The starting design is a nanobody modelled against a DUF6883 domain-containing protein from Nitrospiraceae. Its CDR3 loop lies along a target helix and pairs with a neighbouring strand, while CDR2 and one framework residue cover the end of that strand and the loop beyond it.

Target sequence: MKRSNAARAIVDVRKLRDYCLSREHPRGQHKARVFQSALGWTAASAEEVRRRLLEVVQREEATFLGSDDCGKRYALDFSVHGPAGPVTVRSLWIVRRDEDFPRFASCYIL

Starting nanobody: EVQLLESGGGEVQPGGSLRLSCAASGFTVSDYAMSWYRQAPGKQREWVSHIFINGNTHYAESVKGRFTISRDNAKNTLYLQMSSLRAEDTAVYYCARSLYSGTLVLESDFKYWGQGTLVTVKP

Co-folded model of the target and the binder:
Amino acid sequence: MKRSNAARAIVDVRKLRDYCLSREHPRGQHKARVFQSALGWTAASAEEVRRRLLEVVQREEATFLGSDDCGKRYALDFSVHGPAGPVTVRSLWIVRRDEDFPRFASCYIL
Amino acid sequence: EVQLLESGGGEVQPGGSLRLSCAASGFTVSDYAMSWYRQAPGKQREWVSHIFINGNTHYAESVKGRFTISRDNAKNTLYLQMSSLRAEDTAVYYCARSLYSGTLVLESDFKYWGQGTLVTVKP
């Protein structure tokens, strides 16, 4: 993932508010519970998390995970200070086949 | 210009106590999240304690109950009170300040560091 293209990254806040940090989402609620207990993150945190992800994607080295019909997929790990100390968050990103910039897909605590 | 100056290190017997100080200049200690880190000979630097802007404090499991982080805004100084010291606490201790002034603090935000102060706990 090229650094110049990372400056054009997109993080849709709904993927955070309504999925990763949503206690009501059928598949996301377990992620949300872990984020709350480990870091104190809730759906109300979504916009601050979005802004930090946009900074992280420009600062940190991404790991290429492979390509599929949707595009190229990357993991990007970063450590966050939580109530019991630092924890590592893995963020997942896609560069779609017809685009040249990353889009945030999801995240979880390692 | 941001500067951090640690002091208060020295030699101590097991079970002893020391207070480390980190004198800050170029910023106000209560405006940023701050941490103590340590590095033992031949080992990677490890996080010890963190104080958030709101004053909440957090500790590595290996020091919880023995170490206390605090700050004195009048002296613009961060402290680490260490008690019940053990041989494994021997390290150079570093004070660090975050670049980020918000609440969601990343490990990579810590860019300002002091030169460190050596703590030696005799075997």

Residues are numbered sequentially along each chain, without an antibody numbering scheme. On the helix side, binder Tyr100, Thr103 and Leu104 hydrogen-bond to target Glu48, and binder Asp109 forms salt bridges with target Arg52 and Arg59. Binder Leu106 sits between helix and strand, flanked by Val105 and Glu107, whose backbones pair with target His81 and Ser79. Binder Trp47, His50, Phe52 and Phe110 gather around target His81.

All structures and effects on binding described here are computed, not measured. Each round is compared with the working design, the best variant so far.

## Round 1: L104I

Problem: What does L104I, a swap of isomers in CDR3, do?

Solution: The modelled interface improves, and L104I enters the working design. Like leucine, isoleucine rests against target Trp41, Glu48, Val49 and Arg52. Its backbone keeps the hydrogen bond to Glu48 but loses the one to Arg52. The contacts alone do not explain the gain, though the β-branched shape may fit better.

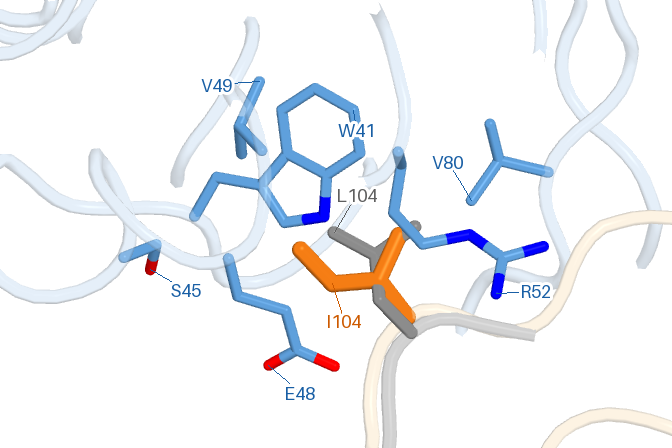
L104I near target Trp41, Glu48, Val49 and Arg52, with the old side chain gray, the new one orange and target residues blue. The close-ups each come from a single predicted structure, whose polar contacts are dashed; the text goes by what most predictions agree on, which may be fewer bonds.

## Round 2: L106D

Problem: How does L106D, which puts an acid in CDR3, fare?

Solution: The modelled interface deteriorates sharply. Leucine lies against target Arg52, Phe78 and Val80, whereas the aspartate variant cannot be placed reliably. Burying a charge on this largely nonpolar patch probably costs more than the nearby arginine can repay.

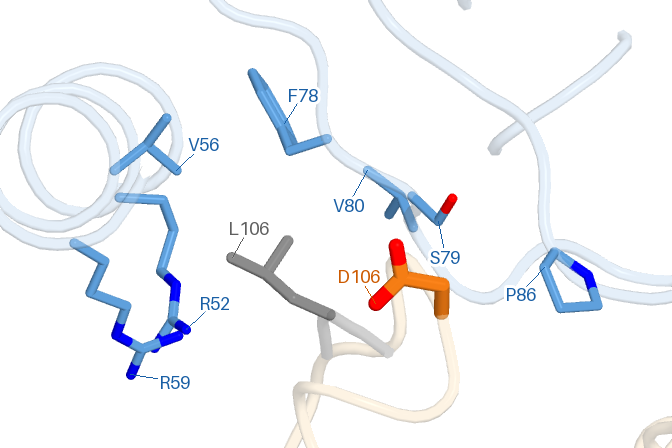
L106D laid onto the earlier pose, near target Arg52, Phe78 and Val80.

## Round 3: G102S/I104A

Problem: What follows from G102S/I104A, both in CDR3?

Solution: The pair makes the modelled interface deteriorate greatly, leaving no dependable binding arrangement. Binder Gly102 only grazes target Glu48, while Ile104 fills the site by target Trp41 and Val49. Lost packing with alanine is a plausible cause, but neither change is tested alone.

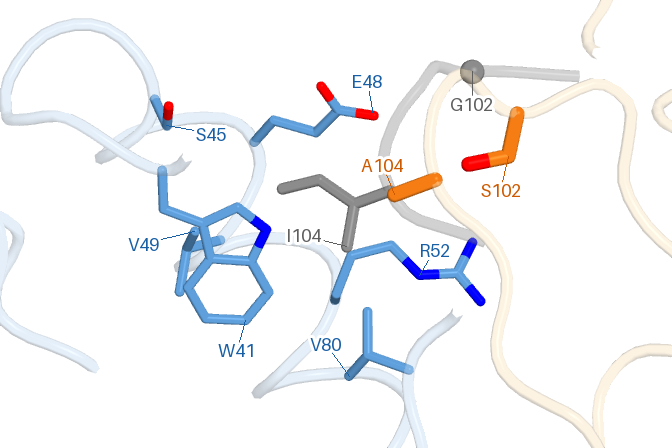
G102S/I104A laid onto the earlier pose, near target Trp41, Glu48, Val49 and Arg52.

## Round 4: Y100W

Problem: Y100W enlarges an aromatic ring in CDR3. What happens?

Solution: The modelled interface deteriorates markedly. Tyrosine hydrogen-bonds to target Glu48 and leans on Arg52; tryptophan gives up both and meets target Glu55 instead. The indole apparently cannot reproduce the geometry of the phenol.

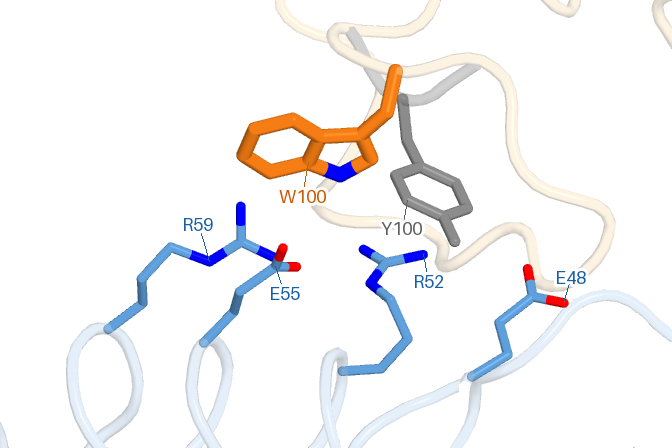
Y100W beside target Glu48, Arg52, Glu55 and Arg59.

## Round 5: F110R

Problem: What is the effect of F110R, trading a CDR3 ring for a positive charge?

Solution: The modelled interface deteriorates. Phenylalanine rests on target His81, but arginine finds no lasting partner, which suggests that the ring's packing is useful. Elsewhere, binder Tyr100 gains packing against target Glu48, and binder Asp109 comes near the similarly charged target Glu55.

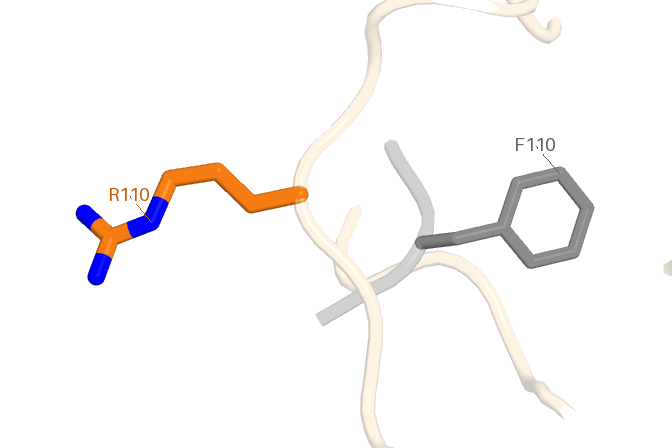
F110R with the old binder laid onto the new pose and no target residue close enough to draw.

## Round 6: I104K

Problem: How does the design respond to I104K, a lysine in CDR3?

Solution: Its modelled interface deteriorates severely, and the nanobody's placement becomes uncertain. Isoleucine's site combines nonpolar target Trp41 and Val49 with positive Arg52, probably a poor home for another positive charge.

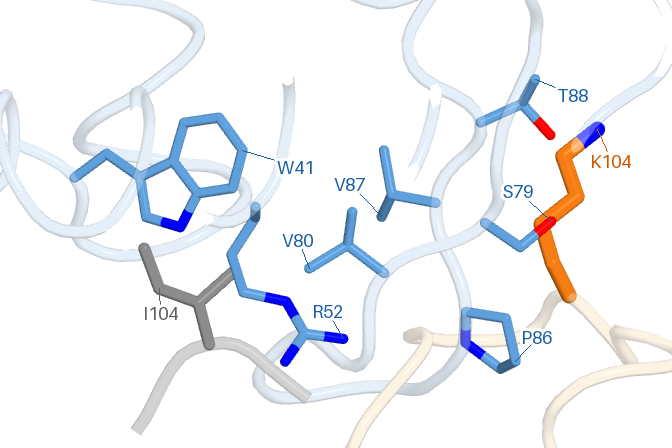
I104K laid onto the earlier pose, near target Trp41, Arg52, Ser79 and Val80.

## Round 7: S108A

Problem: S108A removes a CDR3 hydroxyl. What is the result?

Solution: The modelled interface is essentially unchanged, and the working design keeps serine. Hydrogen bonds to target Arg59 and Glu60 give way to glancing contact. Those bonds seem to add little, perhaps because water can satisfy the same groups.

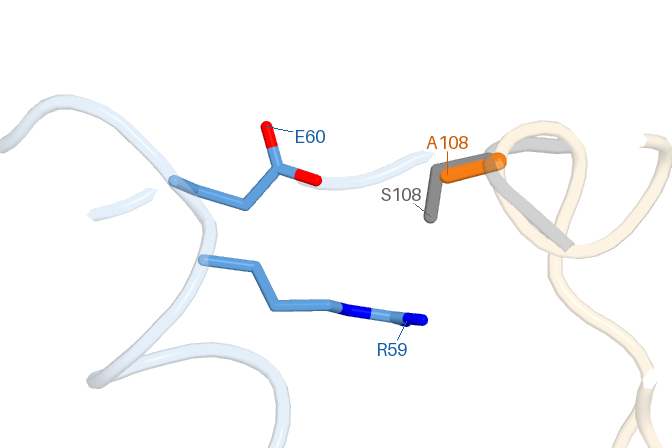
S108A beside target Arg59 and Glu60.

## Round 8: F52W/I104L

Problem: What comes of F52W/I104L, a larger CDR2 ring with leucine back in CDR3?

Solution: A large deterioration of the modelled interface follows. Tryptophan presses on target His81, which phenylalanine only brushes in the working design. Leucine keeps the packing at 104 and regains the backbone bond to target Arg52. Round 1 suggests that leucine accounts for part of the loss, but the added contacts do not explain its size.

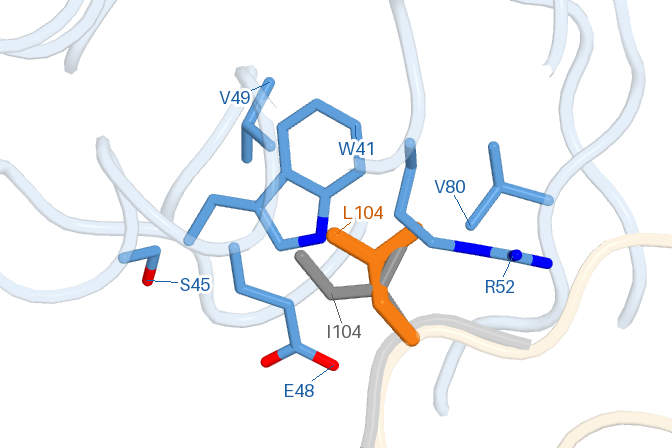
The I104L change beside target Trp41, Glu48, Val49 and Arg52.

## Round 9: Y100F

Problem: What does Y100F do by keeping the CDR3 ring and dropping its hydroxyl?

Solution: The modelled interface deteriorates steeply. Phenylalanine still lies against target Arg52 and also reaches Glu55, but it cannot hydrogen-bond to Glu48. Unlike the hydroxyl of binder Ser108, this one appears important, perhaps because its bond to the carboxylate holds the loop against the helix.

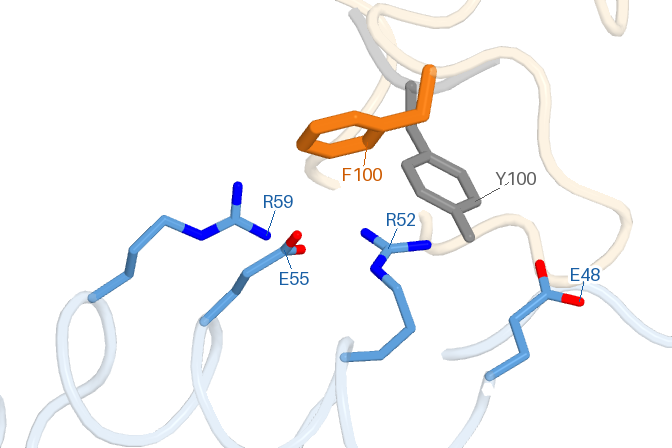
Y100F beside target Glu48, Arg52, Glu55 and Arg59.

## Round 10: L106I

Problem: How does the isomer swap L106I play out in CDR3?

Solution: Here the modelled interface deteriorates. Isoleucine retains contact with target Arg52 and Phe78 but loses Val80. Leucine branches farther from the backbone, which may let it span this patch. The same swap thus has opposite effects at binder positions 104 and 106.

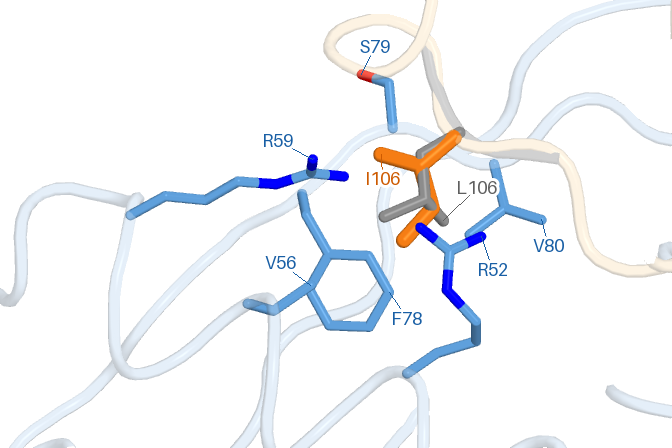
L106I beside target Arg52, Phe78 and Val80.

## Round 11: I104F

Problem: I104F brings an aromatic ring into CDR3. How does it fare?

Solution: The modelled interface deteriorates greatly, with no trustworthy pose to inspect. The space that isoleucine occupies between target Trp41 and the helix may be too tight for a rigid ring, however hydrophobic.

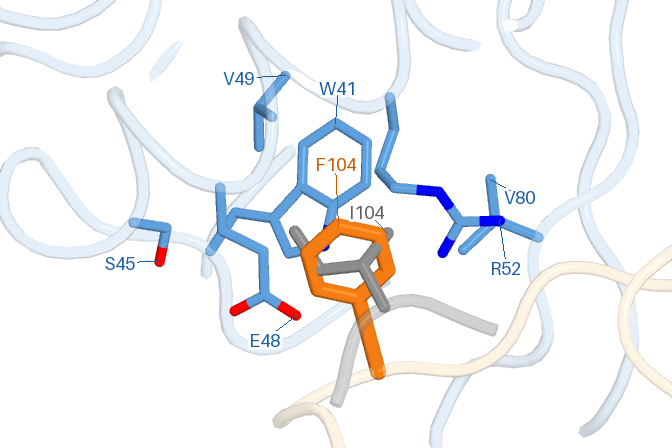
I104F beside target Trp41, Glu48, Val49 and Arg52.

## Round 12: H50T/Y100Q

Problem: What happens when H50T/Y100Q replaces rings in CDR2 and CDR3?

Solution: The modelled interface deteriorates. Threonine scarcely reaches target His81, where histidine packs, and glutamine keeps contact with target Arg52 without bonding to Glu48. Either loss could contribute. The contacts leave unclear why this pair costs less than Y100F alone.

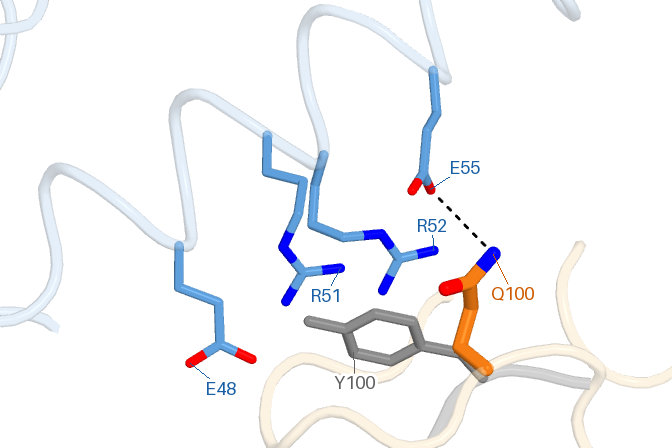
The Y100Q change beside target Glu48, Arg51, Arg52 and Glu55.

## Round 13: Y100F/I104M

Problem: How does Y100F/I104M, pairing phenylalanine with a flexible methionine in CDR3, turn out?

Solution: The modelled interface deteriorates heavily. The working design grips target Glu48 and Arg52 through both positions, but this variant has no reliable placement. Y100F alone already causes a large loss, so methionine's share cannot be read here.

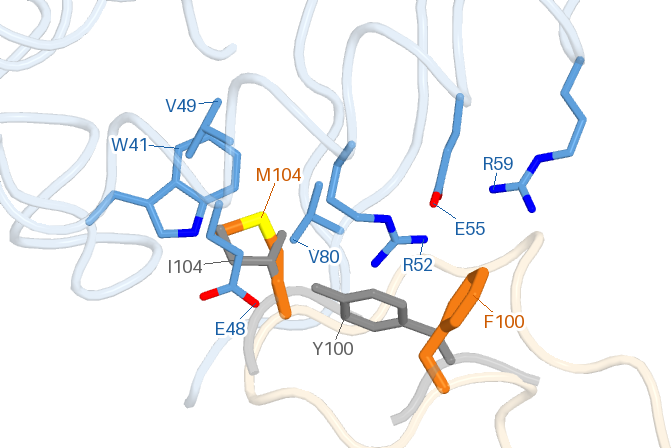
Y100F/I104M beside target Trp41, Glu48, Arg52 and Glu55.

## Round 14: I53R/L99R

Problem: I53R/L99R adds arginines to CDR2 and CDR3. What is the effect?

Solution: The modelled interface improves, and both changes are carried forward. Binder position 53 makes no steady contact before or after. At 99, an unengaged leucine becomes an arginine that forms a salt bridge with target Glu55, although it also approaches positive Arg52 and Arg59. Binder Ser108 and Asp109 lose their bonds to target Arg59. The new bridge may outweigh these costs, but neither change is isolated.

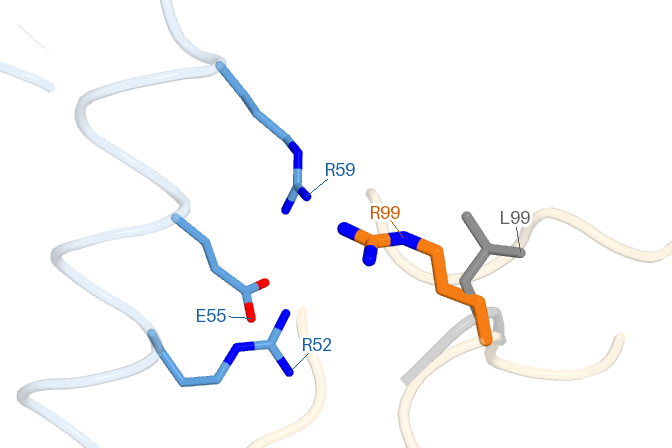
The L99R change beside target Arg52, Glu55 and Arg59.

## Round 15: H58N

Problem: What does H58N, a smaller polar side chain in CDR2, bring?

Solution: With asparagine the modelled interface improves, so H58N joins the working design. Histidine hydrogen-bonds to target His81 and the backbones of Gly82 and Gly85. Asparagine keeps only the Gly82 bond and shifts its packing from His81 and Gly85 to Pro83 and Ala84. Meanwhile, binder His50 gains a hydrogen bond to target His81. The compact amide may suit this loop while freeing His81 for a new partner.

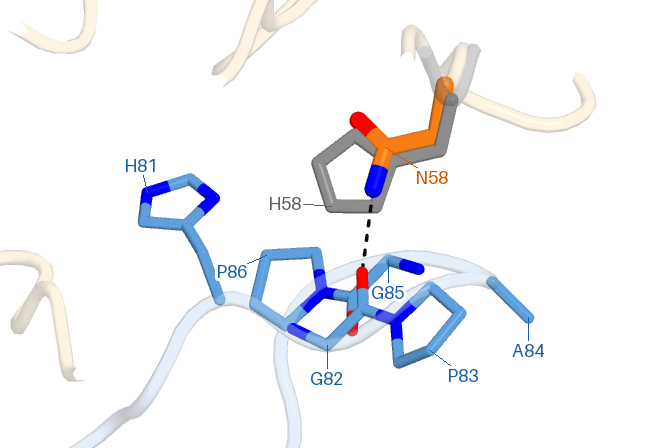
H58N beside target His81, Gly82, Pro83, Ala84 and Gly85.

## Round 16: L106Q/S108Y

Problem: What results from L106Q/S108Y, an amide and an aromatic ring in CDR3?

Solution: The modelled interface deteriorates drastically, and no clear pose emerges. Binder Leu106 packs against target Arg52, Phe78 and Val80, whereas Ser108 now only skims Arg59 and Glu60. A penalty for polarity at 106 would agree with round 2, though tyrosine's bulk may also matter.

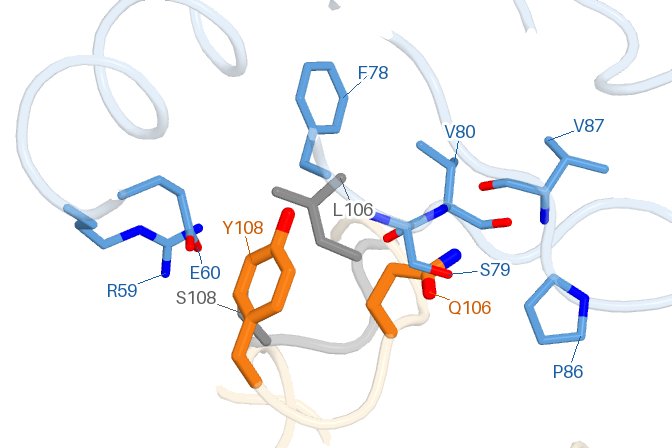
L106Q/S108Y laid onto the earlier pose, near target Arg59, Glu60, Phe78 and Val80.

## Round 17: Y100F

Problem: How does Y100F fare now that binder Arg99 is its neighbour?

Solution: Again the modelled interface deteriorates sharply. The ring stays on target Arg52 but loses both its hydrogen bond and its packing with Glu48. At target His81, binder Val105 gains packing and His50 loses its hydrogen bond. The intervening changes apparently do not make the hydroxyl dispensable.

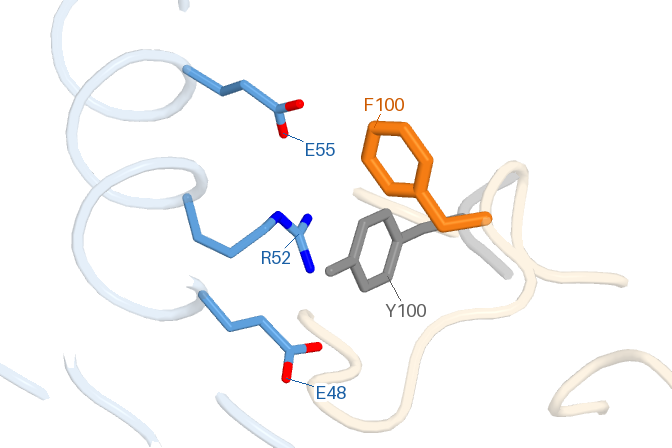
Y100F beside target Glu48, Arg52 and Glu55.

## Round 18: I104M

Problem: What does the CDR3 change I104M do on its own?

Solution: The modelled interface deteriorates, so isoleucine stays. Methionine keeps all of isoleucine's partners, adds target Ser45 and restores the backbone bond to target Arg52. These contacts do not explain the decline; the cost of ordering a flexible side chain is one possibility.

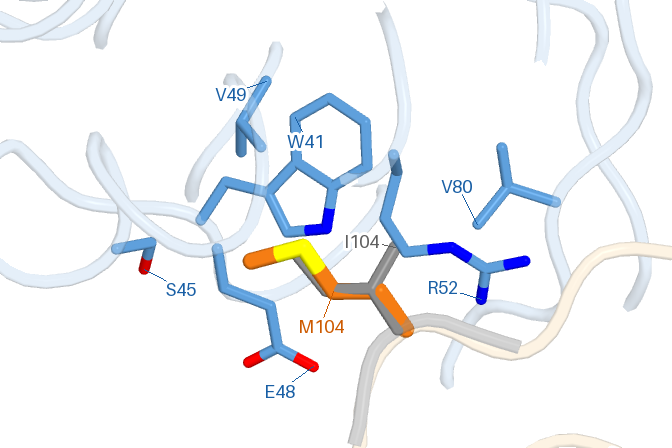
I104M beside target Trp41, Ser45, Glu48, Val49 and Arg52.

## What the target favors

The best design of the series comes from round 15 and carries I53R/H58N/L99R/I104L reversed to isoleucine, that is, I53R/H58N/L99R/L104I. Its interface is predicted with confidence and is greatly improved over the start.

Final nanobody: EVQLLESGGGEVQPGGSLRLSCAASGFTVSDYAMSWYRQAPGKQREWVSHIFRNGNTNYAESVKGRFTISRDNAKNTLYLQMSSLRAEDTAVYYCARSRYSGTIVLESDFKYWGQGTLVTVKP

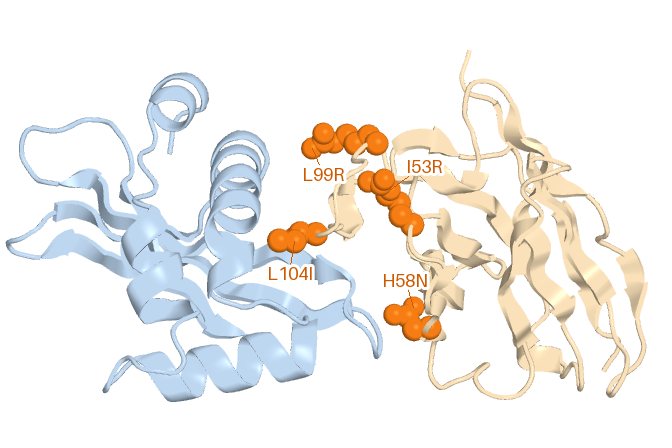
The final complex, with the target pale blue, the binder pale orange and side chains that differ from the start as orange spheres.

Along the target helix, the predictions favor tyrosine at binder position 100, bonding to target Glu48 and resting on Arg52. They also favor closely fitted aliphatic side chains: binder Ile104 against target Trp41 and Val49, and binder Leu106 against target Phe78 and Val80. Binder Arg99, facing target Glu55, is favored together with Arg53, while position 108 accepts serine or alanine. Binder Asp109 bridges to both target Arg52 and Arg59 in the final model, but is never varied.

Along the strand and loop, the favored design keeps the backbone pairing of binder Val105 and Glu107, with binder Phe110 against target His81 and Asn58 bonded to the backbone of target Gly82.

The predictions disfavor charge at binder positions 104 and 106, an aromatic ring at 104, arginine at 110, and every tested replacement of Tyr100. Across these variants, side-chain shape and particular hydrogen bonds appear to matter more than simply adding contacts.